Interface edits in a nanobody directed at a Bacillales sigma factor

The target is a sigma factor from Bacillales, or possibly a single domain of one; sigma factors are the subunits that direct bacterial RNA polymerase to promoters. The binder is a nanobody of 113 residues. Both chains are numbered sequentially from their first residue, so the binder's positions do not follow an antibody numbering scheme.

Target sequence: MNIKLGLVARAKAGDSDAFQMLIHQEKANLYKMAFVYTRNEDDALEVFQETVYKALISISTLKDDQYVTTWLTRVLINTSVQHRGSGLSFRGLV

Starting binder sequence: QVQLQESGGGLVQPGGSLRLSCAASGTSIKLPLMGWYRQAPGKERELVASIILSGITLYAESVEGRFTISRDNVKNTLYLQMNSLKPEDTAMYYCRDKVSNSWGQGTQVTVSS

In silico complex, binder last:
Amino acid sequence: MNIKLGLVARAKAGDSDAFQMLIHQEKANLYKMAFVYTRNEDDALEVFQETVYKALISISTLKDDQYVTTWLTRVLINTSVQHRGSGLSFRGLV
Amino acid sequence: QVQLQESGGGLVQPGGSLRLSCAASGTSIKLPLMGWYRQAPGKERELVASIILSGITLYAESVEGRFTISRDNVKNTLYLQMNSLKPEDTAMYYCRDKVSNSWGQGTQVTVSS
Repeated sequence: MNIKLGLVARAKAGDSDAFQMLIHQEKANLYKMAFVYTRNEDDALEVFQETVYKALISISTLKDDQYVTTWLTRVLINTSVQHRGSGLSFRGLV
Repeated sequence: QVQLQESGGGLVQPGGSLRLSCAASGTSIKLPLMGWYRQAPGKERELVASIILSGITLYAESVEGRFTISRDNVKNTLYLQMNSLKPEDTAMYYCRDKVSNSWGQGTQVTVSS
């Protein structure tokens, strides 16, 4: 039995509690990756926050549930690049 | 147009507690990505806590275990419970709806003996 695949299926169907559980399982990996790309805690937290929101609105498009971790990582990397390229953070200017 | 109004700031002693409120108006829809930010004099505004959907929460390391973000979807109000306050928590605290990029006017929190 794969509890993670059950969470993915429920999350794709709109189950907010399943999505929250899935994100909790992925949090450490995603946050570490966000820090790698942003190089500071404040930007990493912003990127992680945005990643979770973007994943929520698009998880129904995930075609193969087994790849949810890779898919989330891709959303995070894209978010990290957009966040840094936009210049919206002033944390690096101090 | 989302409008945000913070309240509940004040002067407290170290180790004390405060509860901040942020009333949201100008929309009937649930705001899926909200947060509390703070800005101390001479520093950049920083994310302190965020709430995503009905209950996914994120905290800055410096406040984790001491602060709790929550919301009441019926009242459309975001809360920040701040416990075990320290002088370094002194800042103007802002509520933000990240989707609309709307900010409140802020509420001052001062932790001083």

The site lies mainly on target helices. It combines a greasy portion (F19, V52, Y53, L56), polar glutamines (Q20, Q49) and a cluster of acids (D42, E46, E50), with the loop residues R91, G92 and L93 at its edge. In the starting binder, CDR2 covers much of the greasy surface, L33 in CDR1 rests on target Q49 and Y53, and K98 in CDR3 forms a salt bridge with target E46. All structures and all changes in binding described here are computed, not measured. Each variant is compared with the baseline, meaning the best design so far.

The first variant combines I52F and K98N. In the baseline, I52 in CDR2 packs against target Q49 and V52, while K98 supplies the salt bridge to target E46. The variant is predicted to behave as a compromised binder, and the baseline stands. Its modelled pose is too uncertain for new contacts to be read. A likely contribution is the loss of positive charge at position 98, since asparagine cannot form a salt bridge with E46.

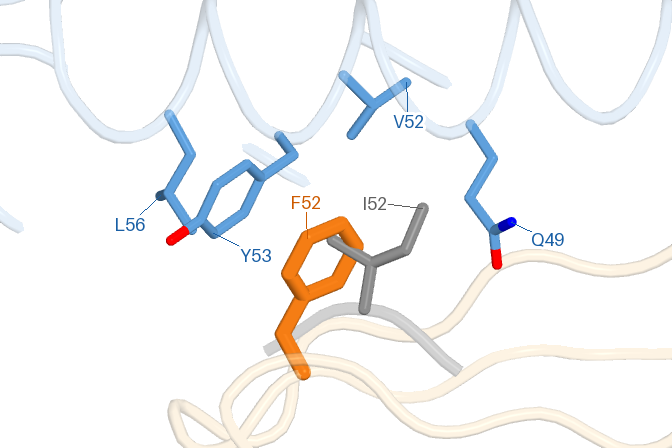
Close-up of I52F near target Q49, V52, Y53 and L56, with the old side chain in gray, the new one in orange and the target's residues in blue. These views use one predicted model apiece and draw its polar contacts as dashes; some don't hold up in repeat predictions, and the text doesn't count them.

The next variant makes three edits in CDR2: G55N, I56V and L58I. G55 forms a backbone hydrogen bond to target Q20, I56 packs on F19, Q20 and V52, and L58 packs on F48 and Q49. The way I see it, this combination is a predicted gain for binding, and it becomes the baseline. N55 now hydrogen-bonds to target S16 and D17, V56 keeps only F19, and I58 retains both of its partners. Elsewhere, the binder's E64 gains a salt bridge with target K27. The added polar and charged contacts may outweigh the lighter packing at 56, though the three edits cannot be separated.

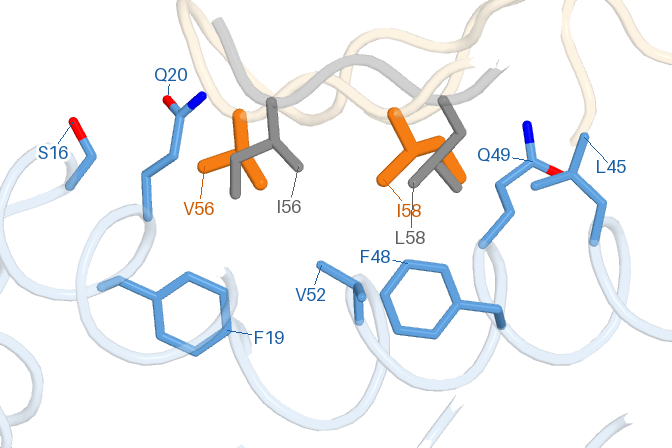
Close-up of L58I and I56V near target S16, F19, Q20, L45, F48, Q49 and V52.

L33W and I52L follow. L33 touches target Q49 and Y53, and I52 now packs on V52 and Y53. Given these edits, the variant is expected to surpass the baseline in binding the target, and it is carried forward. W33 keeps both old partners, adds packing on target E50 and hydrogen-bonds to Q49; L52 extends its packing to L56. The larger aromatic side chain at 33 plausibly covers more of the target, but the share owed to each edit is unknown.

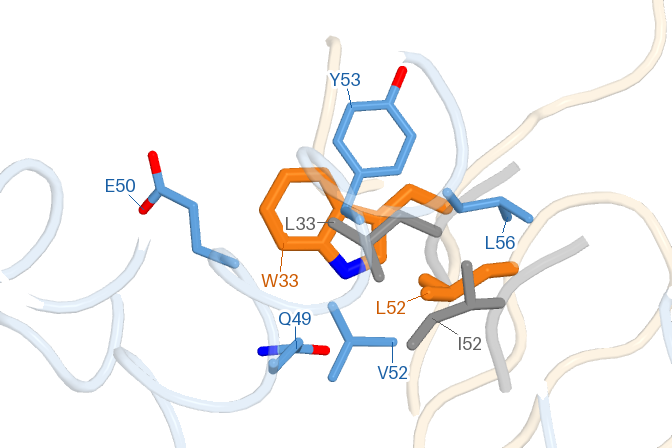
Close-up of I52L and L33W near target Q49, E50, V52, Y53 and L56.

The variant with P32E and W33L alters two neighbors in CDR1. P32 lies only near target Y53, whereas W33 makes the contacts just described. This is probably a much worse binder, by prediction, and the baseline is kept. E32 gains a hydrogen bond to Y53, but L33 loses both the bond to Q49 and the packing on E50. The whole pose shifts, and backbone hydrogen bonds from S54 to target S16 and from T57 to target Q20 disappear. The smaller side chain at 33 may be part of the cause.

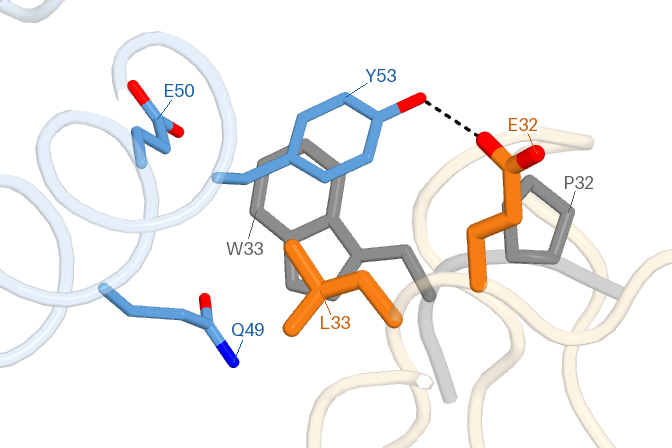
Close-up of W33L and P32E near target Q49, E50 and Y53.

W33L appears again, now with S50Q. S50 in CDR2 packs on target Q49 and hydrogen-bonds to it, next to W33's own contacts with that residue. With both edits in place, the binder is predicted to underperform the baseline by a wide margin, and it is set aside. The model does not settle on a reliable pose. Losing the tryptophan's bulk again offers a plausible reason, although the longer side chain at 50 may also be poorly accommodated.

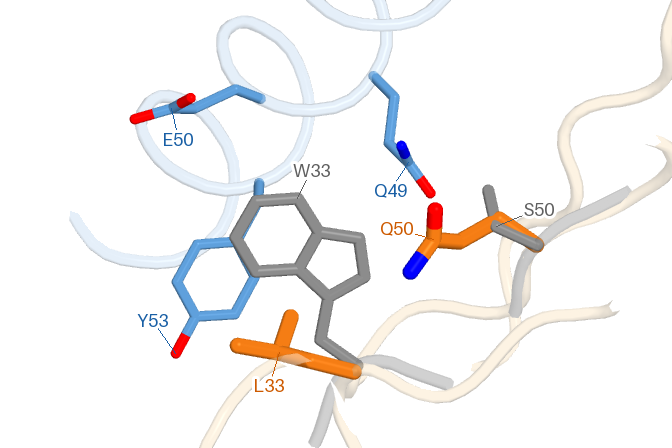
Close-up of W33L and S50Q near target Q49, E50 and Y53, with the variant laid onto the earlier design's pose.

The following variant carries L53K and K98R. L53 lies only near target L56, and K98 forms its salt bridge with target E46. The binder bearing these edits is predicted to stick to the target better than the baseline, which it replaces. K53 now packs on L56, and R98 forms salt bridges with both E46 and E50. R96 also gains a side-chain hydrogen bond to the backbone of target F90. Arginine preserves the positive charge that suits this acidic patch, which may explain part of the gain.

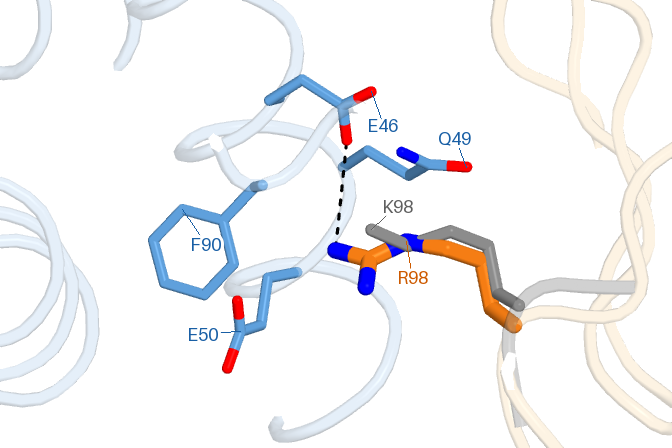
Close-up of K98R near target E46, Q49, E50 and F90.

L52K and I58V return to CDR2. L52 packs on target V52, Y53 and L56; I58 packs on F48, Q49 and V52. The variant is predicted to behave as a severely compromised binder, so the baseline is unchanged. No trustworthy contacts emerge from its model. Lysine places a charge where leucine met a largely greasy surface, a likely source of trouble, though I58V may contribute.

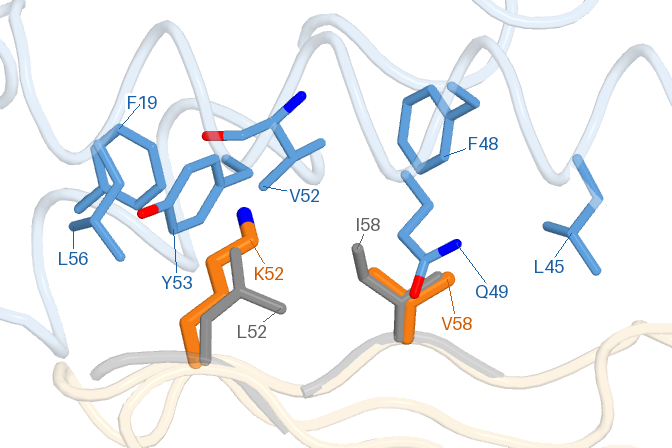
Close-up of I58V and L52K near target F19, L45, F48, Q49, V52, Y53 and L56, with the variant laid onto the earlier design's pose.

S50Y and L52V affect the same two areas: S50's hydrogen bond and packing on target Q49, and L52's packing on V52, Y53 and L56. The way I see it, the pair is a large predicted loss for binding, and the baseline is retained. The interface is again unresolved. Tyrosine is far bulkier than serine and valine is shorter than leucine, so either change of size could disturb the fit.

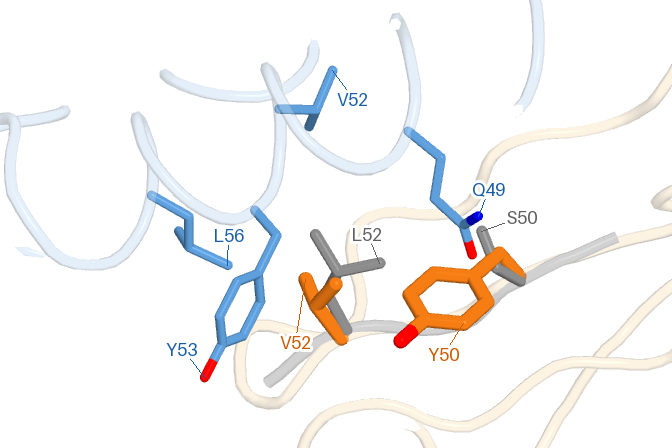
Close-up of L52V and S50Y near target Q49, V52, Y53 and L56, with the variant laid onto the earlier design's pose.

V56F and I58A come next. V56 packs on target F19 and L56, and I58 on F48, Q49 and V52. Given these edits, the variant is expected to fall far short of the baseline, which remains in place. Its new contacts cannot be stated with confidence. Alanine offers much less greasy surface than isoleucine, a plausible weakness, while the effect of the larger phenylalanine remains unseparated.

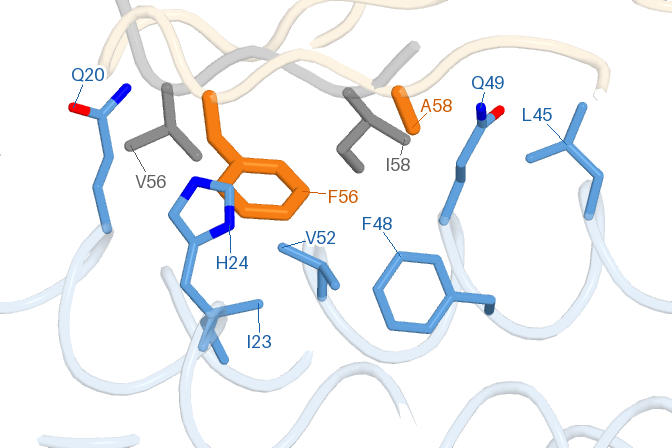
Close-up of V56F and I58A near target Q20, I23, H24, L45, F48, Q49 and V52.

Three edits then arrive together: S50E, N55W and V99R. S50 contacts target Q49, N55 now lies only near Q20, and V99 in CDR3 only near Y53. This is probably a much worse binder, by prediction, and it is not adopted. The model gives no dependable placement. A negative charge at 50 may be unwelcome near the target's acids, but three simultaneous changes leave the cause open.

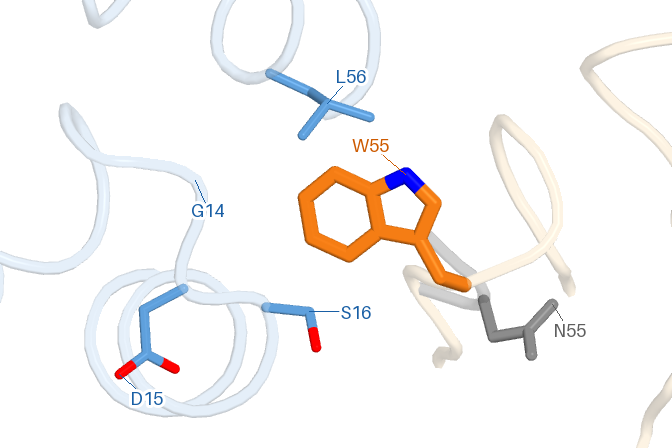
Close-up of N55W near target G14, D15, S16 and L56.

L52W and R98V pair a CDR2 edit with one in CDR3. L52 packs on target V52, Y53 and L56, and R98 bridges target E46 and E50. With both edits in place, the binder is predicted to underperform the baseline badly, and the baseline is kept. The new interface cannot be read reliably. Valine has no charge to offer the two acids, which probably matters; the bulk of W52 is a second possible problem.

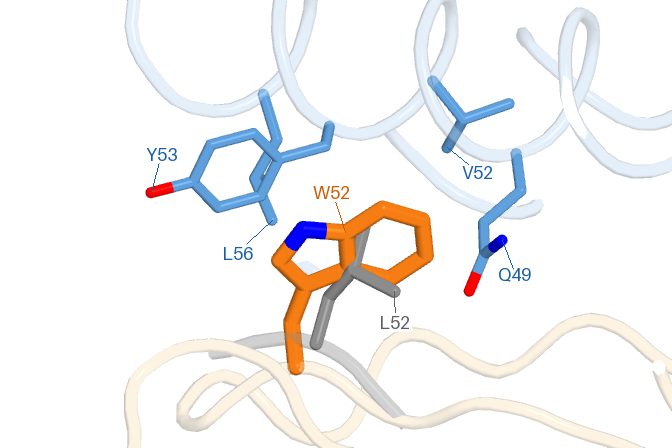
Close-up of L52W near target Q49, V52, Y53 and L56, with the variant laid onto the earlier design's pose.

In the variant with Y59R and R98Y, the first position lies only near target L45, while the second supplies the salt bridges to E46 and E50. The binder bearing these edits is predicted to stick to the target much worse than the baseline, which carries on. Its pose is unresolved. Tyrosine is polar and large but uncharged, so it cannot replace arginine's salt bridges; Y59R may also play a role.

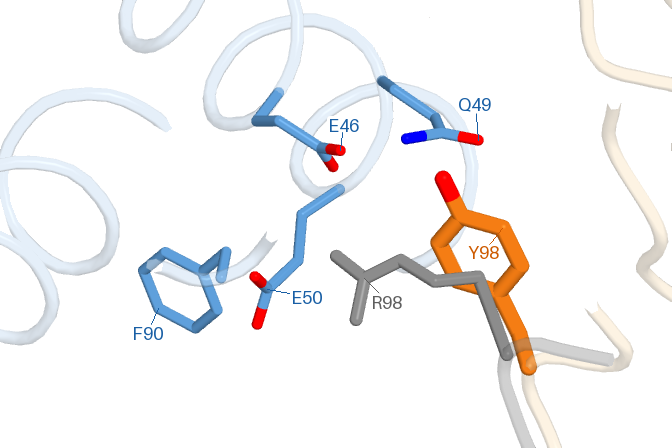
Close-up of R98Y near target E46, Q49, E50 and F90, with the variant laid onto the earlier design's pose.

T57W and R98L follow. T57 forms a backbone hydrogen bond to target Q20, and R98 again faces E46 and E50. The variant is predicted to behave as a severely compromised binder, and the baseline does not change. No firm contacts can be assigned. Leucine, like valine and tyrosine, removes the positive charge opposite the acids, although the bulky tryptophan at 57 prevents a clean attribution.

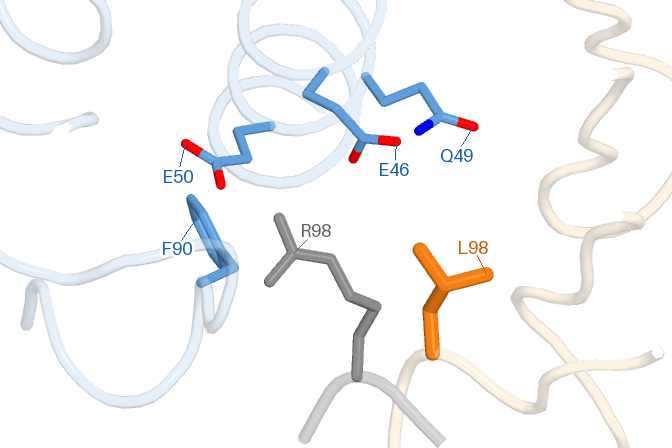
Close-up of R98L near target E46, Q49, E50 and F90.

Y59T and R96K leave R98 intact. Y59 lies only near target L45, and the side chain of R96 hydrogen-bonds to the backbone of F90. The way I see it, this is a large predicted loss for binding, and the variant is dropped. T59 sits only near target K27, and K96 has no lasting contact. The binder's E44 also loses its salt bridge with target R91, which may contribute to the decline.

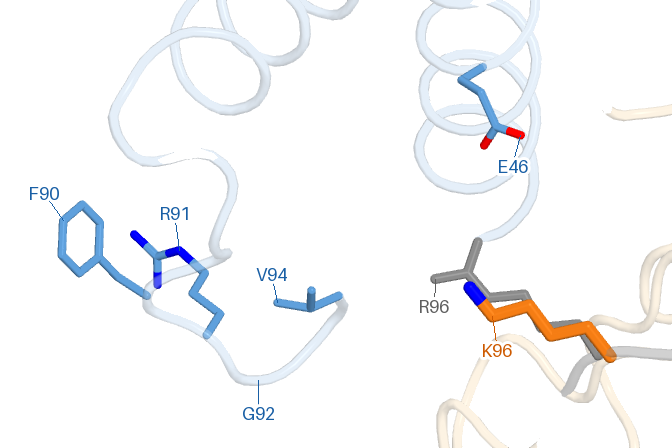
Close-up of R96K near target E46, F90, R91, G92 and V94.

P32I and S54Q combine a CDR1 edit with one in CDR2. P32 lies only near target Y53, and S54 forms a backbone hydrogen bond to S16. Given these edits, the variant is expected to roughly equal the baseline, which is retained. I32 is still only near Y53, and Q54 keeps the bond to S16. Because that bond comes from the backbone, it can plausibly survive a change of side chain. R96 loses its bond to F90 without a clear predicted penalty.

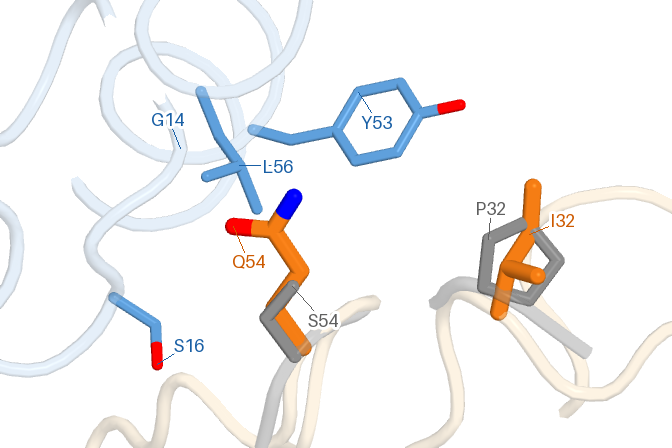
Close-up of S54Q and P32I near target G14, S16, Y53 and L56.

T57I and R96T involve T57's backbone hydrogen bond to target Q20 and R96's side-chain bond to the backbone of F90. This is probably a neutral change, by prediction, and the baseline stays. Neither new residue holds a steady contact. N55, however, gains a backbone hydrogen bond to Q20, which may compensate for the one lost at 57.

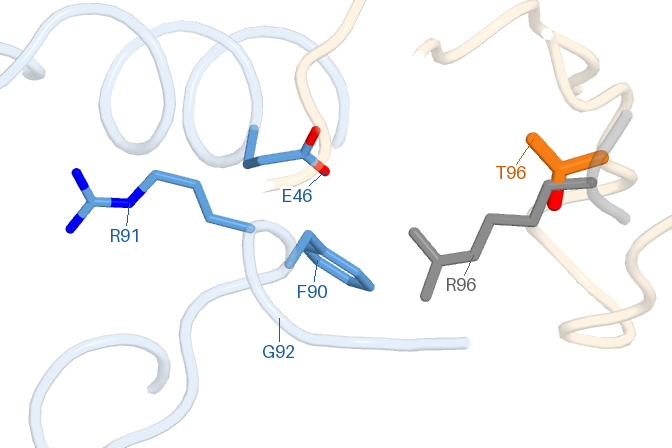
Close-up of R96T near target E46, F90, R91 and G92.

P32D and T57S revisit two of these positions, P32 near target Y53 and T57 bonded through its backbone to Q20. With both edits in place, the binder is predicted to underperform the baseline, and it is not carried forward. D32 has no steady contact, while S57 keeps the backbone bond and adds a side-chain hydrogen bond to Q20. K53 and V56 both stop packing on target L56. The contacts do not clearly explain the result, since the bonding at 57 appears richer.

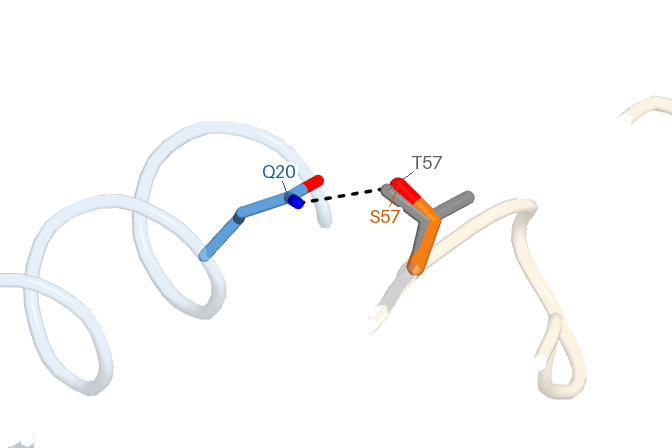
Close-up of T57S near target Q20.

N55D and I58M bring the edits back to the middle of CDR2. N55 lies only near target Q20, and I58 packs on F48, Q49 and V52. The binder bearing these edits is predicted to stick to the target much worse than the baseline, which is kept. The model yields no reliable interface. Aspartate adds a negative charge close to target D17, a possible source of repulsion, but I58M could matter as much.

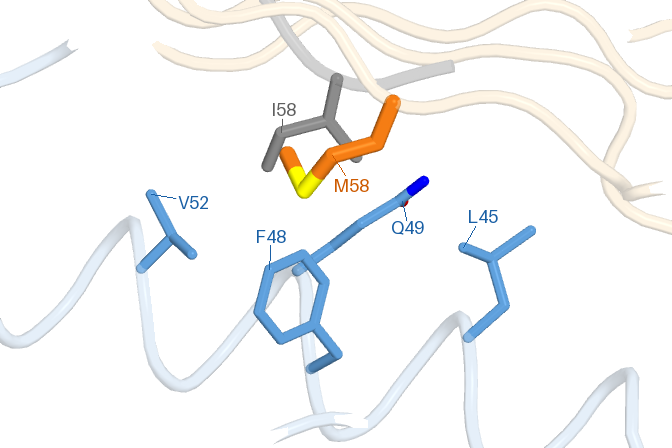
Close-up of I58M near target L45, F48, Q49 and V52.

P32D is also tried with V99L. Both P32 and V99 lie only near target Y53. The variant is predicted to behave as an improved binder, and it becomes the new baseline. D32 remains only near Y53, whereas L99 now packs on it. The longer greasy side chain plausibly improves this contact, even though K53 stops packing on L56 and R96 loses its bond to F90. The contribution of D32 is not isolated.

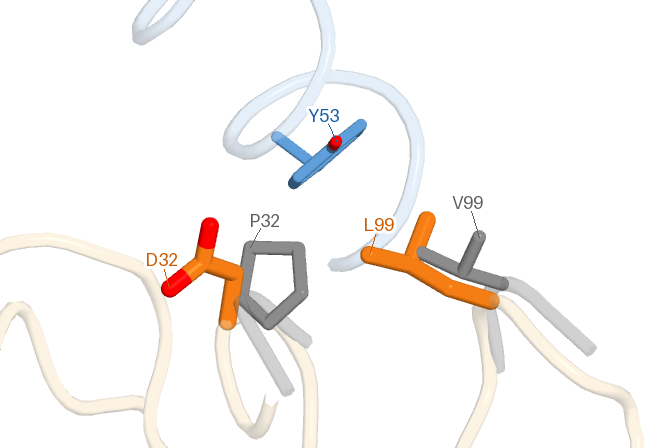
Close-up of V99L and P32D near target Y53.

This last variant is the best design overall, predicted to bind far better than the starting binder. Its modelled interface is confident, although whether it binds in reality is unknown.

Final binder sequence: QVQLQESGGGLVQPGGSLRLSCAASGTSIKLDWMGWYRQAPGKERELVASILKSNVTIYAESVEGRFTISRDNVKNTLYLQMNSLKPEDTAMYYCRDRLSNSWGQGTQVTVSS

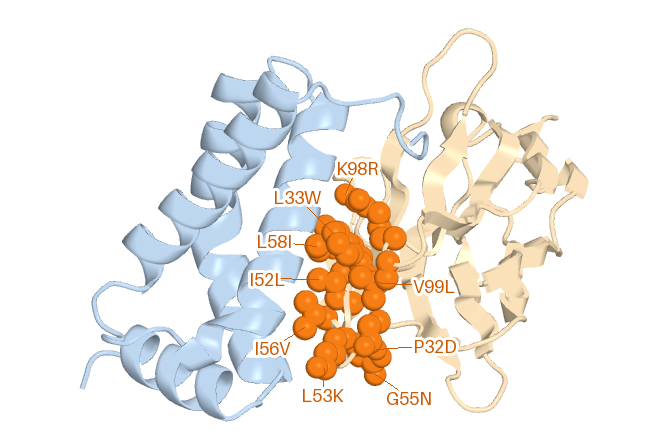
The whole final complex, with the target in pale blue, the binder in pale orange and the side chains that differ from the start as orange spheres.

Taken together, the predictions favor a binder that matches both the greasy and the acidic parts of this target. Position 33 favors a large aromatic: tryptophan reaches target Q49, E50 and Y53, and both variants that return it to leucine fare much worse, though each carries a second edit. Position 52 favors leucine against V52, Y53 and L56; lysine, valine and tryptophan all appear in much weaker variants. Position 58 favors isoleucine against F48, Q49 and V52, with valine, alanine and methionine faring poorly in combination. Position 50 is best left as a small, polar serine beside Q49.

In CDR3, position 98 needs a positive charge facing E46 and E50. Arginine is the best choice seen, and every uncharged replacement accompanies a predicted loss. Position 99 suits leucine against Y53. Positions 32, 54, 57 and 96 tolerate some changes, but not every combination. The main things to avoid are losing the charge at 98, placing a charge at 52 and shrinking the tryptophan at 33. Since nearly all of these edits were tested in company, the lessons are guides to this site, not proof of what each residue does alone.